Mutating a minibinder against 8-oxo-dGTP diphosphatase

The target is 8-oxo-dGTP diphosphatase from Lactobacillaceae: MNIEVVCAIVLNEEKQIFAGKRKARSLAGYWEFPGGKVEKAEGIKQALEREIMEELDVAITIGSVVIPTYSYHYQSGDVNLHFYFARPVTKMIKPKIYEEYAWLSIQQLRDKNWLPANQRVLEKLSKCDLNKVEFNE

The starting design is a 68-residue minibinder: QSQVEELLLLYLWLIQKFMSDEEFERLYAEYRREKGLGGSPDFSFAKTEEEVEEFFDSFLKVIKEAMQ

Computed backbone of the complex, before any changes:
């Protein structure tokens, strides 16, 4: 069975990146980007809009792809990871799932403990000119 | 160890994306009970890639049911 996961690199007007730590004690101490699995009969971008509304209480404009889709093979199929740039439609967000969260500059990303799965994205972000990120509409 | 640890961390990240923190903690407590691991909420039981895969496979059934 194939599993699709969508994550957003959410940029504010100052080109800082939103990240947070989930509340689960067994995963304590690790930072992540918001997102979740694509549900049955749902498009990838539709899932991203839903997940961000659920997790941050905000509508988004979805931008360009951050990295090519990354696939991880497991016994029963593939997990496909999709990362998009996004920006909130309004300035106010209300994070709902995080014990701690922040808007981070690229330099500040290095101050956090990240799960190894995020390394490809972090590497890409370190090389990005965030002022040149394009958004649909 | 580093390969096992990297695989475990990958699966933990995936689980984090598939379910709520409350659901994860509940399922993990149930898993520990069934395996006789006591009340500790750590992952020390998974010391080989096979044990990590077995752990993840048990959650895949729950995740697949939740996706329907």
């Amino acid at each position: 069975m194939n599993i699709e996961v969508v994550c957003a690199i959410v940029l504010n007007e100052e080109k800082q990146i939103f990240a947070g730590k989930r509340k689960a004690r067994s995963l304590a101490g690790y930072w992540e980007f918001p997102g979740g699995k694509v549900e049955k009969a749902e498009g990838i971008k539709q899932a991203l809009e839903r997940e961000i509304m659920e997790e941050l209480d905000v509508a988004i404009t979805i931008g360009s792809v951050v990295i090519p889709t990354y696939s991880y093979h497991y016994q029963s199929g593939d997990v496909n990871l999709h990362f998009y740039f996004a920006r909130p439609v309004t300035k106010m967000i209300k994070p709902k799932i995080y014990e701690e969260y922040a808007w981070l500059s690229i330099q500040q990303l290095r101050d956090k403990n990240w799960l190894p799965a995020n390394q490809r994205v972090l590497e890409k972000l370190s090389k990005c000119d965030l002022n040149k990120v394009e958004f649909n509409e | 160890q580093s390969q096992v640890e990297e695989l475990l961390l990958l699966y933990l990240w995936l689980i984090q994306k598939f379910m709520s923190d409350e659901e994860f903690e509940r399922l993990y407590a149930e898993y520990r009970r069934e395996k006789g691991l006591g009340g500790s909420p750590d992952f020390s039981f998974a010391k080989t890639e096979e044990e990590v895969e077995e752990f993840f496979d048990s959650f895949l059934k729950v995740i697949k049911e939740a996706m329907q």

The site combines hydrophobic strand residues (I3, V5, C7, V79 and L81), the tyrosines Y72 and Y74, an acidic E32, and a largely polar stretch from R22 to S26. The binder's first helix lies across the strands, its second meets the polar stretch, and its third reaches the target's M1, K37 and Y74. All structures and binding effects described here are inferred by computation, not measured.

1. With F to L at position 24, predicted affinity falls relative to the starting design. The original ring, in the second helix, rests against the target's S26, while the mutant cannot be placed on the target with confidence. Leucine may be a poor substitute for that broad, flat surface.

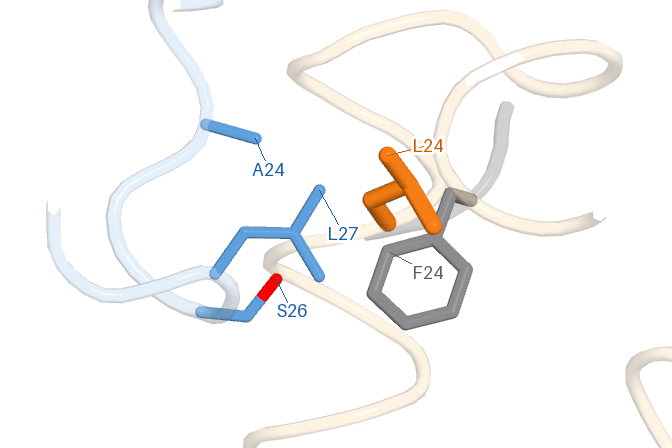
F to L at position 24, with the old side chain in gray, the new one in orange, and target residues A24, S26 and L27 in blue. Dashes in these pictures mark polar contacts in a single prediction; the text follows the consensus of the predictions, so the two can differ.

2. L to F at position 12 is predicted to be harmless. In the first helix, leucine only grazes the target's L27, and phenylalanine settles against it. However, the binder's Y11 loses contact with the target's Y72, perhaps offsetting the gain. The starting design remains the running best.

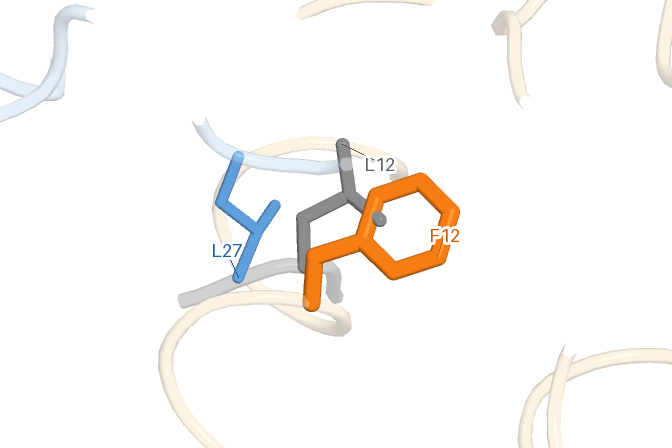
L to F at position 12, beside the target's L27.

3. Together, L to M at position 10 and F to V at position 24 are predicted to be harmful. The binder's L10 normally lies against the target's Y72 and A117, and its F24 against S26. No reliable complex emerges for this mutant, so the part played by each mutation is unclear.

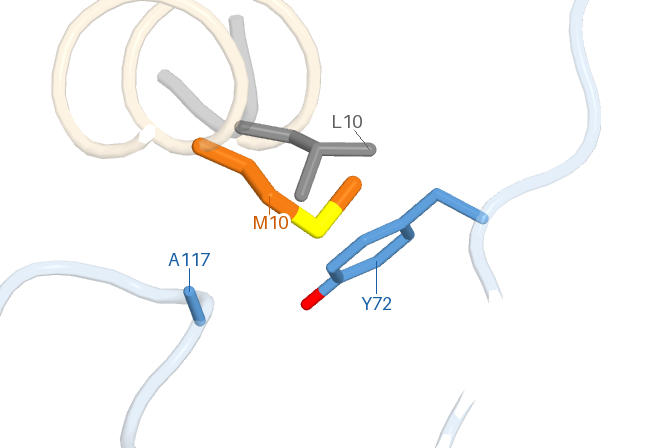
L to M at position 10, with the target's Y72 and A117.

4. Predicted affinity falls with M to E at position 19 and D to E at position 21. Both original residues hold the target's R22, the loop residue M19 through a backbone hydrogen bond and D21 through a salt bridge. The glutamates might disturb this turn into the second helix, but the mutant's placement is too uncertain to tell.

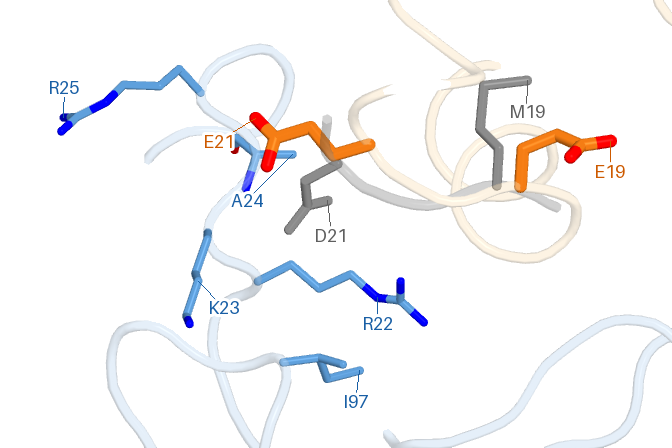
M to E at position 19 and D to E at position 21, near the target's R22, K23, A24, R25 and I97.

5. D to P at position 21 leaves predicted affinity about level. Proline gives up the salt bridge to the target's R22 and the hydrogen bond to its K23 backbone, but still touches K23 and A24. Proline often suits the beginning of a helix, which may compensate. The mutation is not kept.

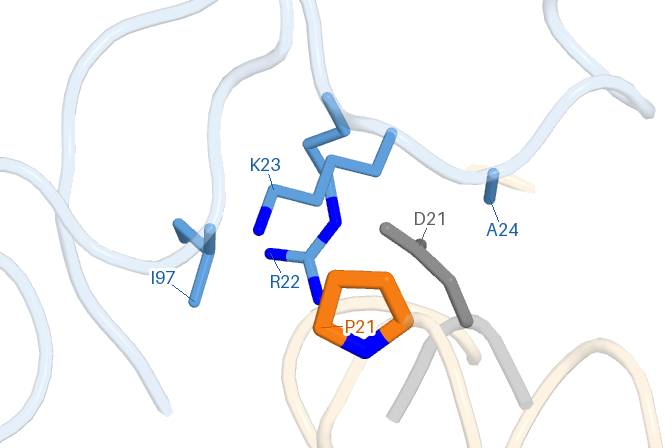
D to P at position 21, with the target's R22, K23, A24 and I97.

6. L to F at position 60 is predicted to be neutral. This third-helix side chain switches from the target's Y74 to its M1, while the binder's L9 and Y11 lose their respective contacts with the target's L115 and Y72. The ring seems to find room without offering an advantage.

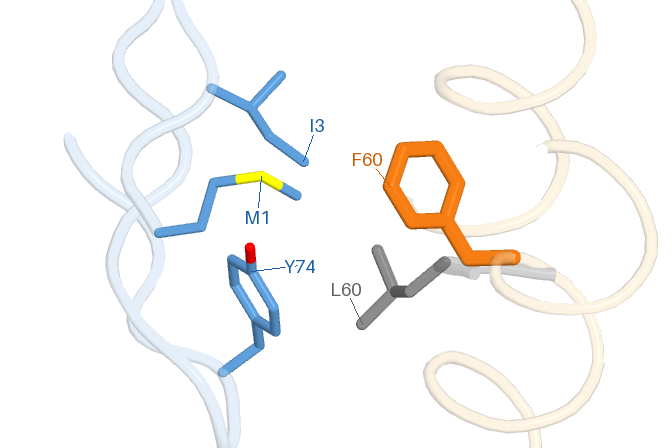
L to F at position 60, among the target's M1, I3 and Y74.

7. After L to S at position 7, predicted affinity hardly moves. The small, polar serine drops leucine's contact with the target's Y72, and elsewhere the binder's F24 picks up the target's A24. This suggests that position 7, early in the first helix, contributes little.

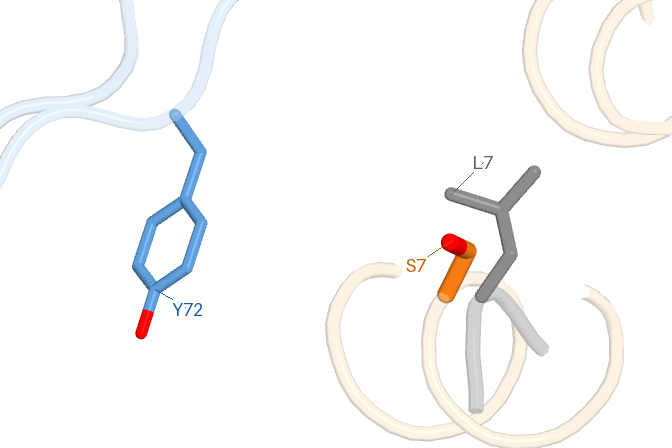
L to S at position 7, next to the target's Y72.

8. Combining F to I at position 24 with E to S at position 25 is predicted to be harmful. In the running best, E25 hydrogen-bonds to the target's S26 and to the backbone of R25 and S26. Serine is probably too short to do the same, although losing the neighbouring ring could also explain the result. The mutant has no dependable bound structure.

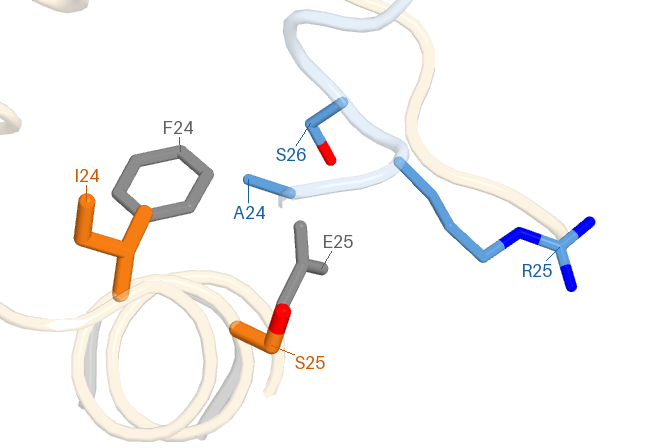
F to I at position 24 and E to S at position 25, overlaid on the earlier design's pose beside the target's A24, R25 and S26.

9. P to N at position 41 and L to M at position 60 are jointly predicted to be harmless. The binder's loop loses a faint touch on the target's S26, and methionine trades contact with the target's Y74 for a brush with M1. A new hydrogen bond from the binder's Q16 to S26 may balance these losses. The running best stays as it is.

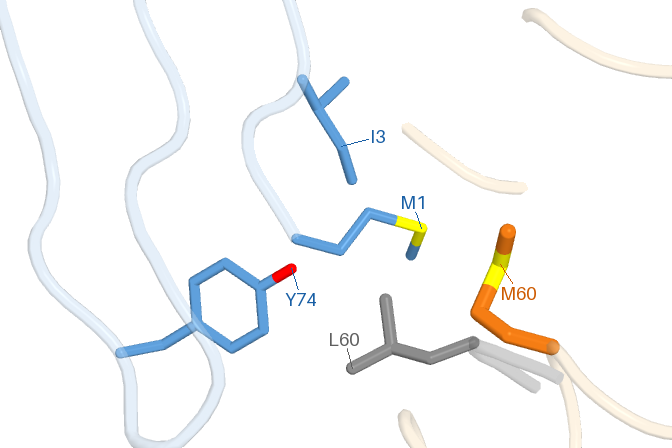
L to M at position 60, with the target's M1, I3 and Y74.

10. L to Y at position 12 makes predicted affinity fall. Leucine sits just within reach of the target's L27, and where tyrosine would sit is unresolved. Since phenylalanine is tolerated here, the likely problem is the added hydroxyl, which is costly to bury without a hydrogen-bond partner.

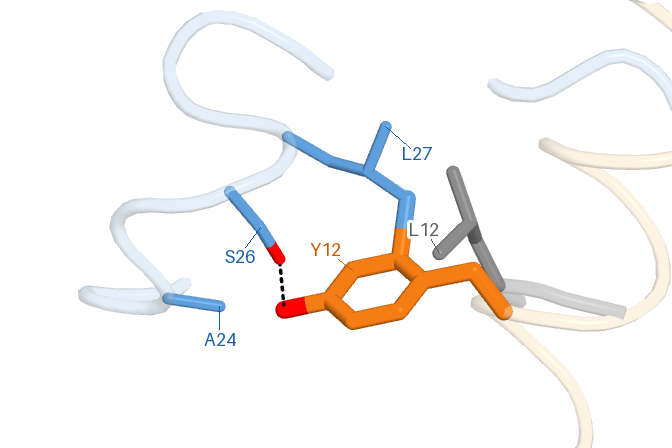
L to Y at position 12, near the target's A24, S26 and L27.

11. Predicted affinity holds steady with L to A at position 14 and F to V at position 56. Alanine only skims the target's I3, V5 and V79, where leucine presses on V79, but valine keeps the contact with the target's Y74. The binder's Y11 now reaches V79, possibly making up for the smaller side chain. Neither mutation is carried forward.

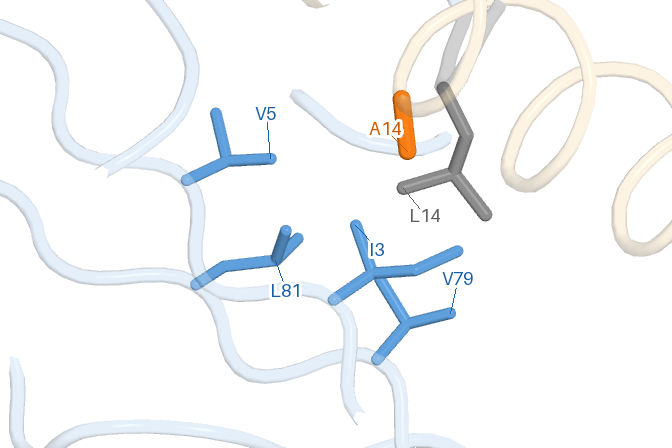
L to A at position 14, facing the target's I3, V5, V79 and L81.

12. The pair L to V at position 9 and E to P at position 25 is predicted to be harmful. L9 normally nestles against the target's Y30, L115 and P116. Valine has less reach, and proline cannot reproduce glutamate's hydrogen bonds and may strain the second helix. Without a trustworthy model of the complex, either could be responsible.

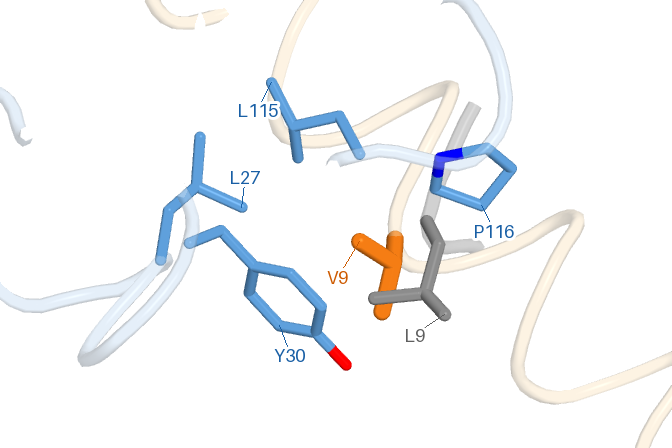
L to V at position 9, with the target's L27, Y30, L115 and P116.

13. With K to I at position 64, predicted affinity rises. Both side chains touch the target's M1, but isoleucine offers an uncharged, hydrophobic surface that plausibly suits methionine better. The end of the third helix also engages more: A66 meets the target's K37, while M67 reaches the target's M1 and forms a backbone hydrogen bond with its K40. This mutant becomes the running best.

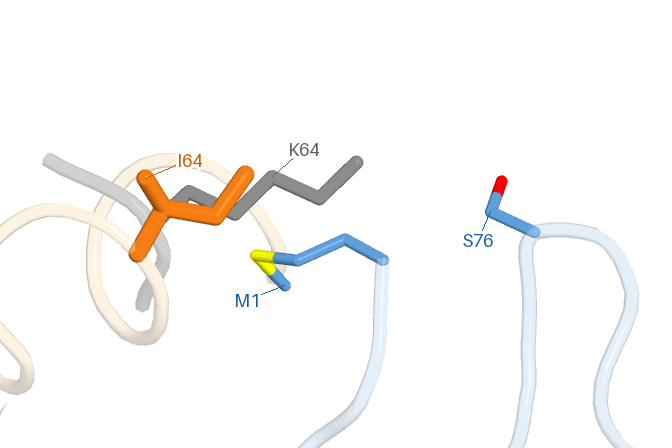
K to I at position 64, beside the target's M1 and S76.

14. W to R at position 13 with F to Y at position 18 makes predicted affinity fall sharply. In the running best, W13 lies among the target's V5, C7, L81, L115 and A117 and hydrogen-bonds to E32, while F18 covers the target's I3, V5 and K37. No convincing bound arrangement is found for the mutant. Bringing a charge and a hydroxyl into these largely nonpolar surroundings may be costly, though their effects cannot be separated.

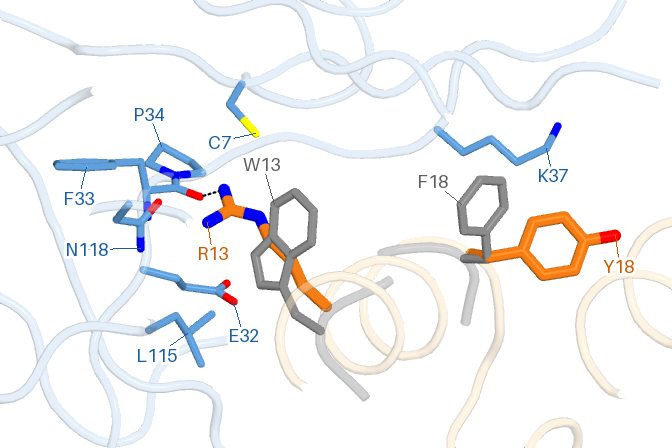
W to R at position 13 and F to Y at position 18, with target residues including C7, E32, K37 and L115.

15. F to M at position 18 is predicted to be helpful. Methionine touches the same target residues as the ring, I3, V5 and K37, and its flexible chain may fit them more comfortably. Next door, the binder's K17 gains contact with V5 and a backbone hydrogen bond to K37. K17 also comes close to the target's like-charged R22, and the binder's Q16 and D21 lose hydrogen bonds, so the contacts explain the gain only partly. M18 joins I64 in the running best.

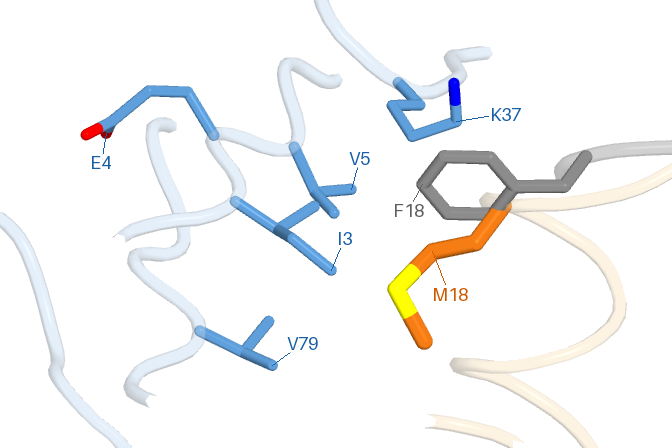
F to M at position 18, among the target's I3, E4, V5, K37 and V79.

16. For W to G at position 13 together with I to V at position 63, predicted affinity rises. Glycine gives up tryptophan's broad packing and its hydrogen bond to the target's E32, and valine loses isoleucine's hold on the target's I3 and K37. Meanwhile, the binder's L10, L14 and K17 gain contacts with the target's P116, A117 and C7, respectively. Removing bulk may let the first helix settle differently, but neither mutation can be credited alone. Both are carried forward.

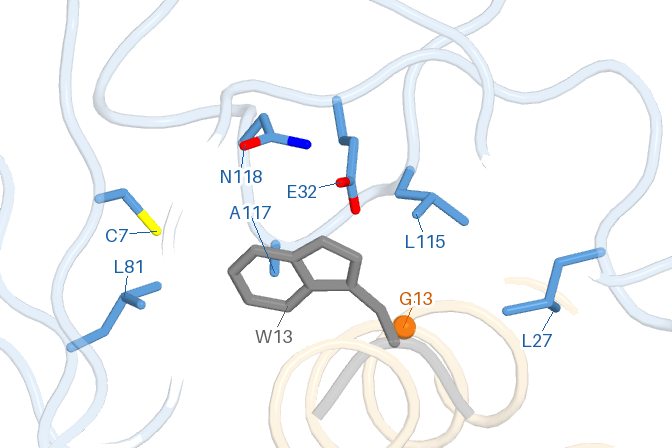
W to G at position 13, with target residues including C7, L27, E32, L81, L115 and A117.

17. L to E at position 10 is predicted to be harmful. Glutamate keeps leucine's contacts with the target's Y72, P116 and A117, and even adds a hydrogen bond to Y72 and a salt bridge to R120. The cost of partly burying a charge may outweigh those bonds. In the third helix, L60 also loses the target's I3, and I64 loses its Y74. Leucine stays.

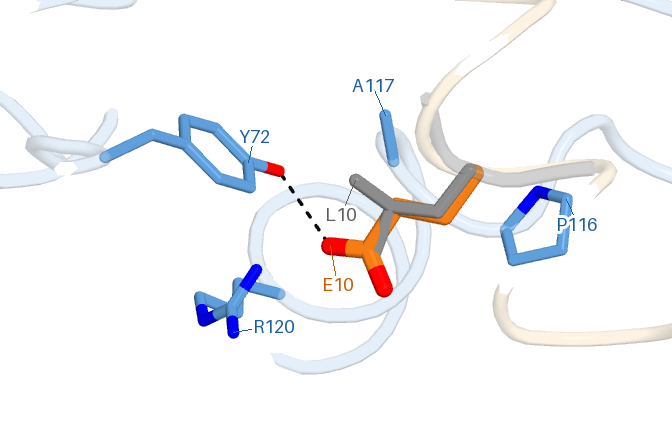
L to E at position 10, with the target's Y72, P116, A117 and R120.

The best design overall is mutant 16, which carries G13, M18, V63 and I64 and is predicted to bind far better than the starting design: QSQVEELLLLYLGLIQKMMSDEEFERLYAEYRREKGLGGSPDFSFAKTEEEVEEFFDSFLKVVIEAMQ

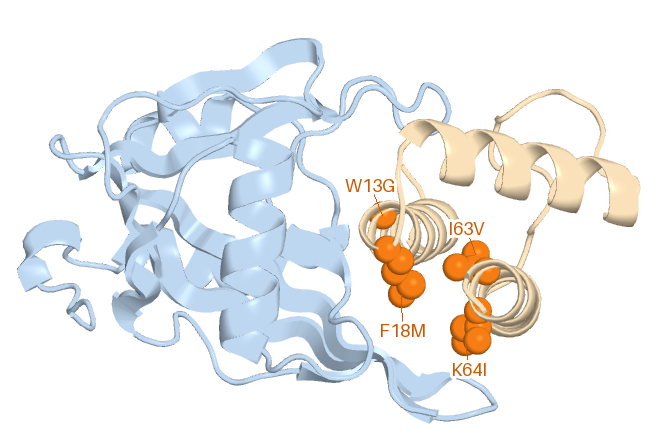
The whole final complex, with the target in pale blue, the binder in pale orange, and side chains that differ from the start as orange spheres.

For this target, the predictions favor a first helix with a hydrophobic face. The binder's L9, L10 and L14 cover the target's Y30, Y72, L81, P116 and A117, and at position 18 methionine is preferred to phenylalanine against the target's I3 and V5. Amid this packing, the binder's K17 supplies a positive charge for the target's E32. More bulk is not always better, since glycine at 13 paired with valine at 63 outranks the larger originals.

Along the target's R22 to L27 stretch, the favored designs keep an aromatic F24 and a hydrogen-bonding E25, while the salt bridge from D21 appears dispensable. On the third helix, the predictions prefer isoleucine to lysine at position 64, facing the target's M1, I3 and Y74, and tolerate other hydrophobic residues at 56 and 60.

The single mutations to avoid are glutamate at 10, tyrosine at 12 and leucine at 24. Among the pairs, predicted affinity falls whenever F24 or E25 is replaced or glutamates occupy both 19 and 21, and it falls furthest with arginine at 13 and tyrosine at 18.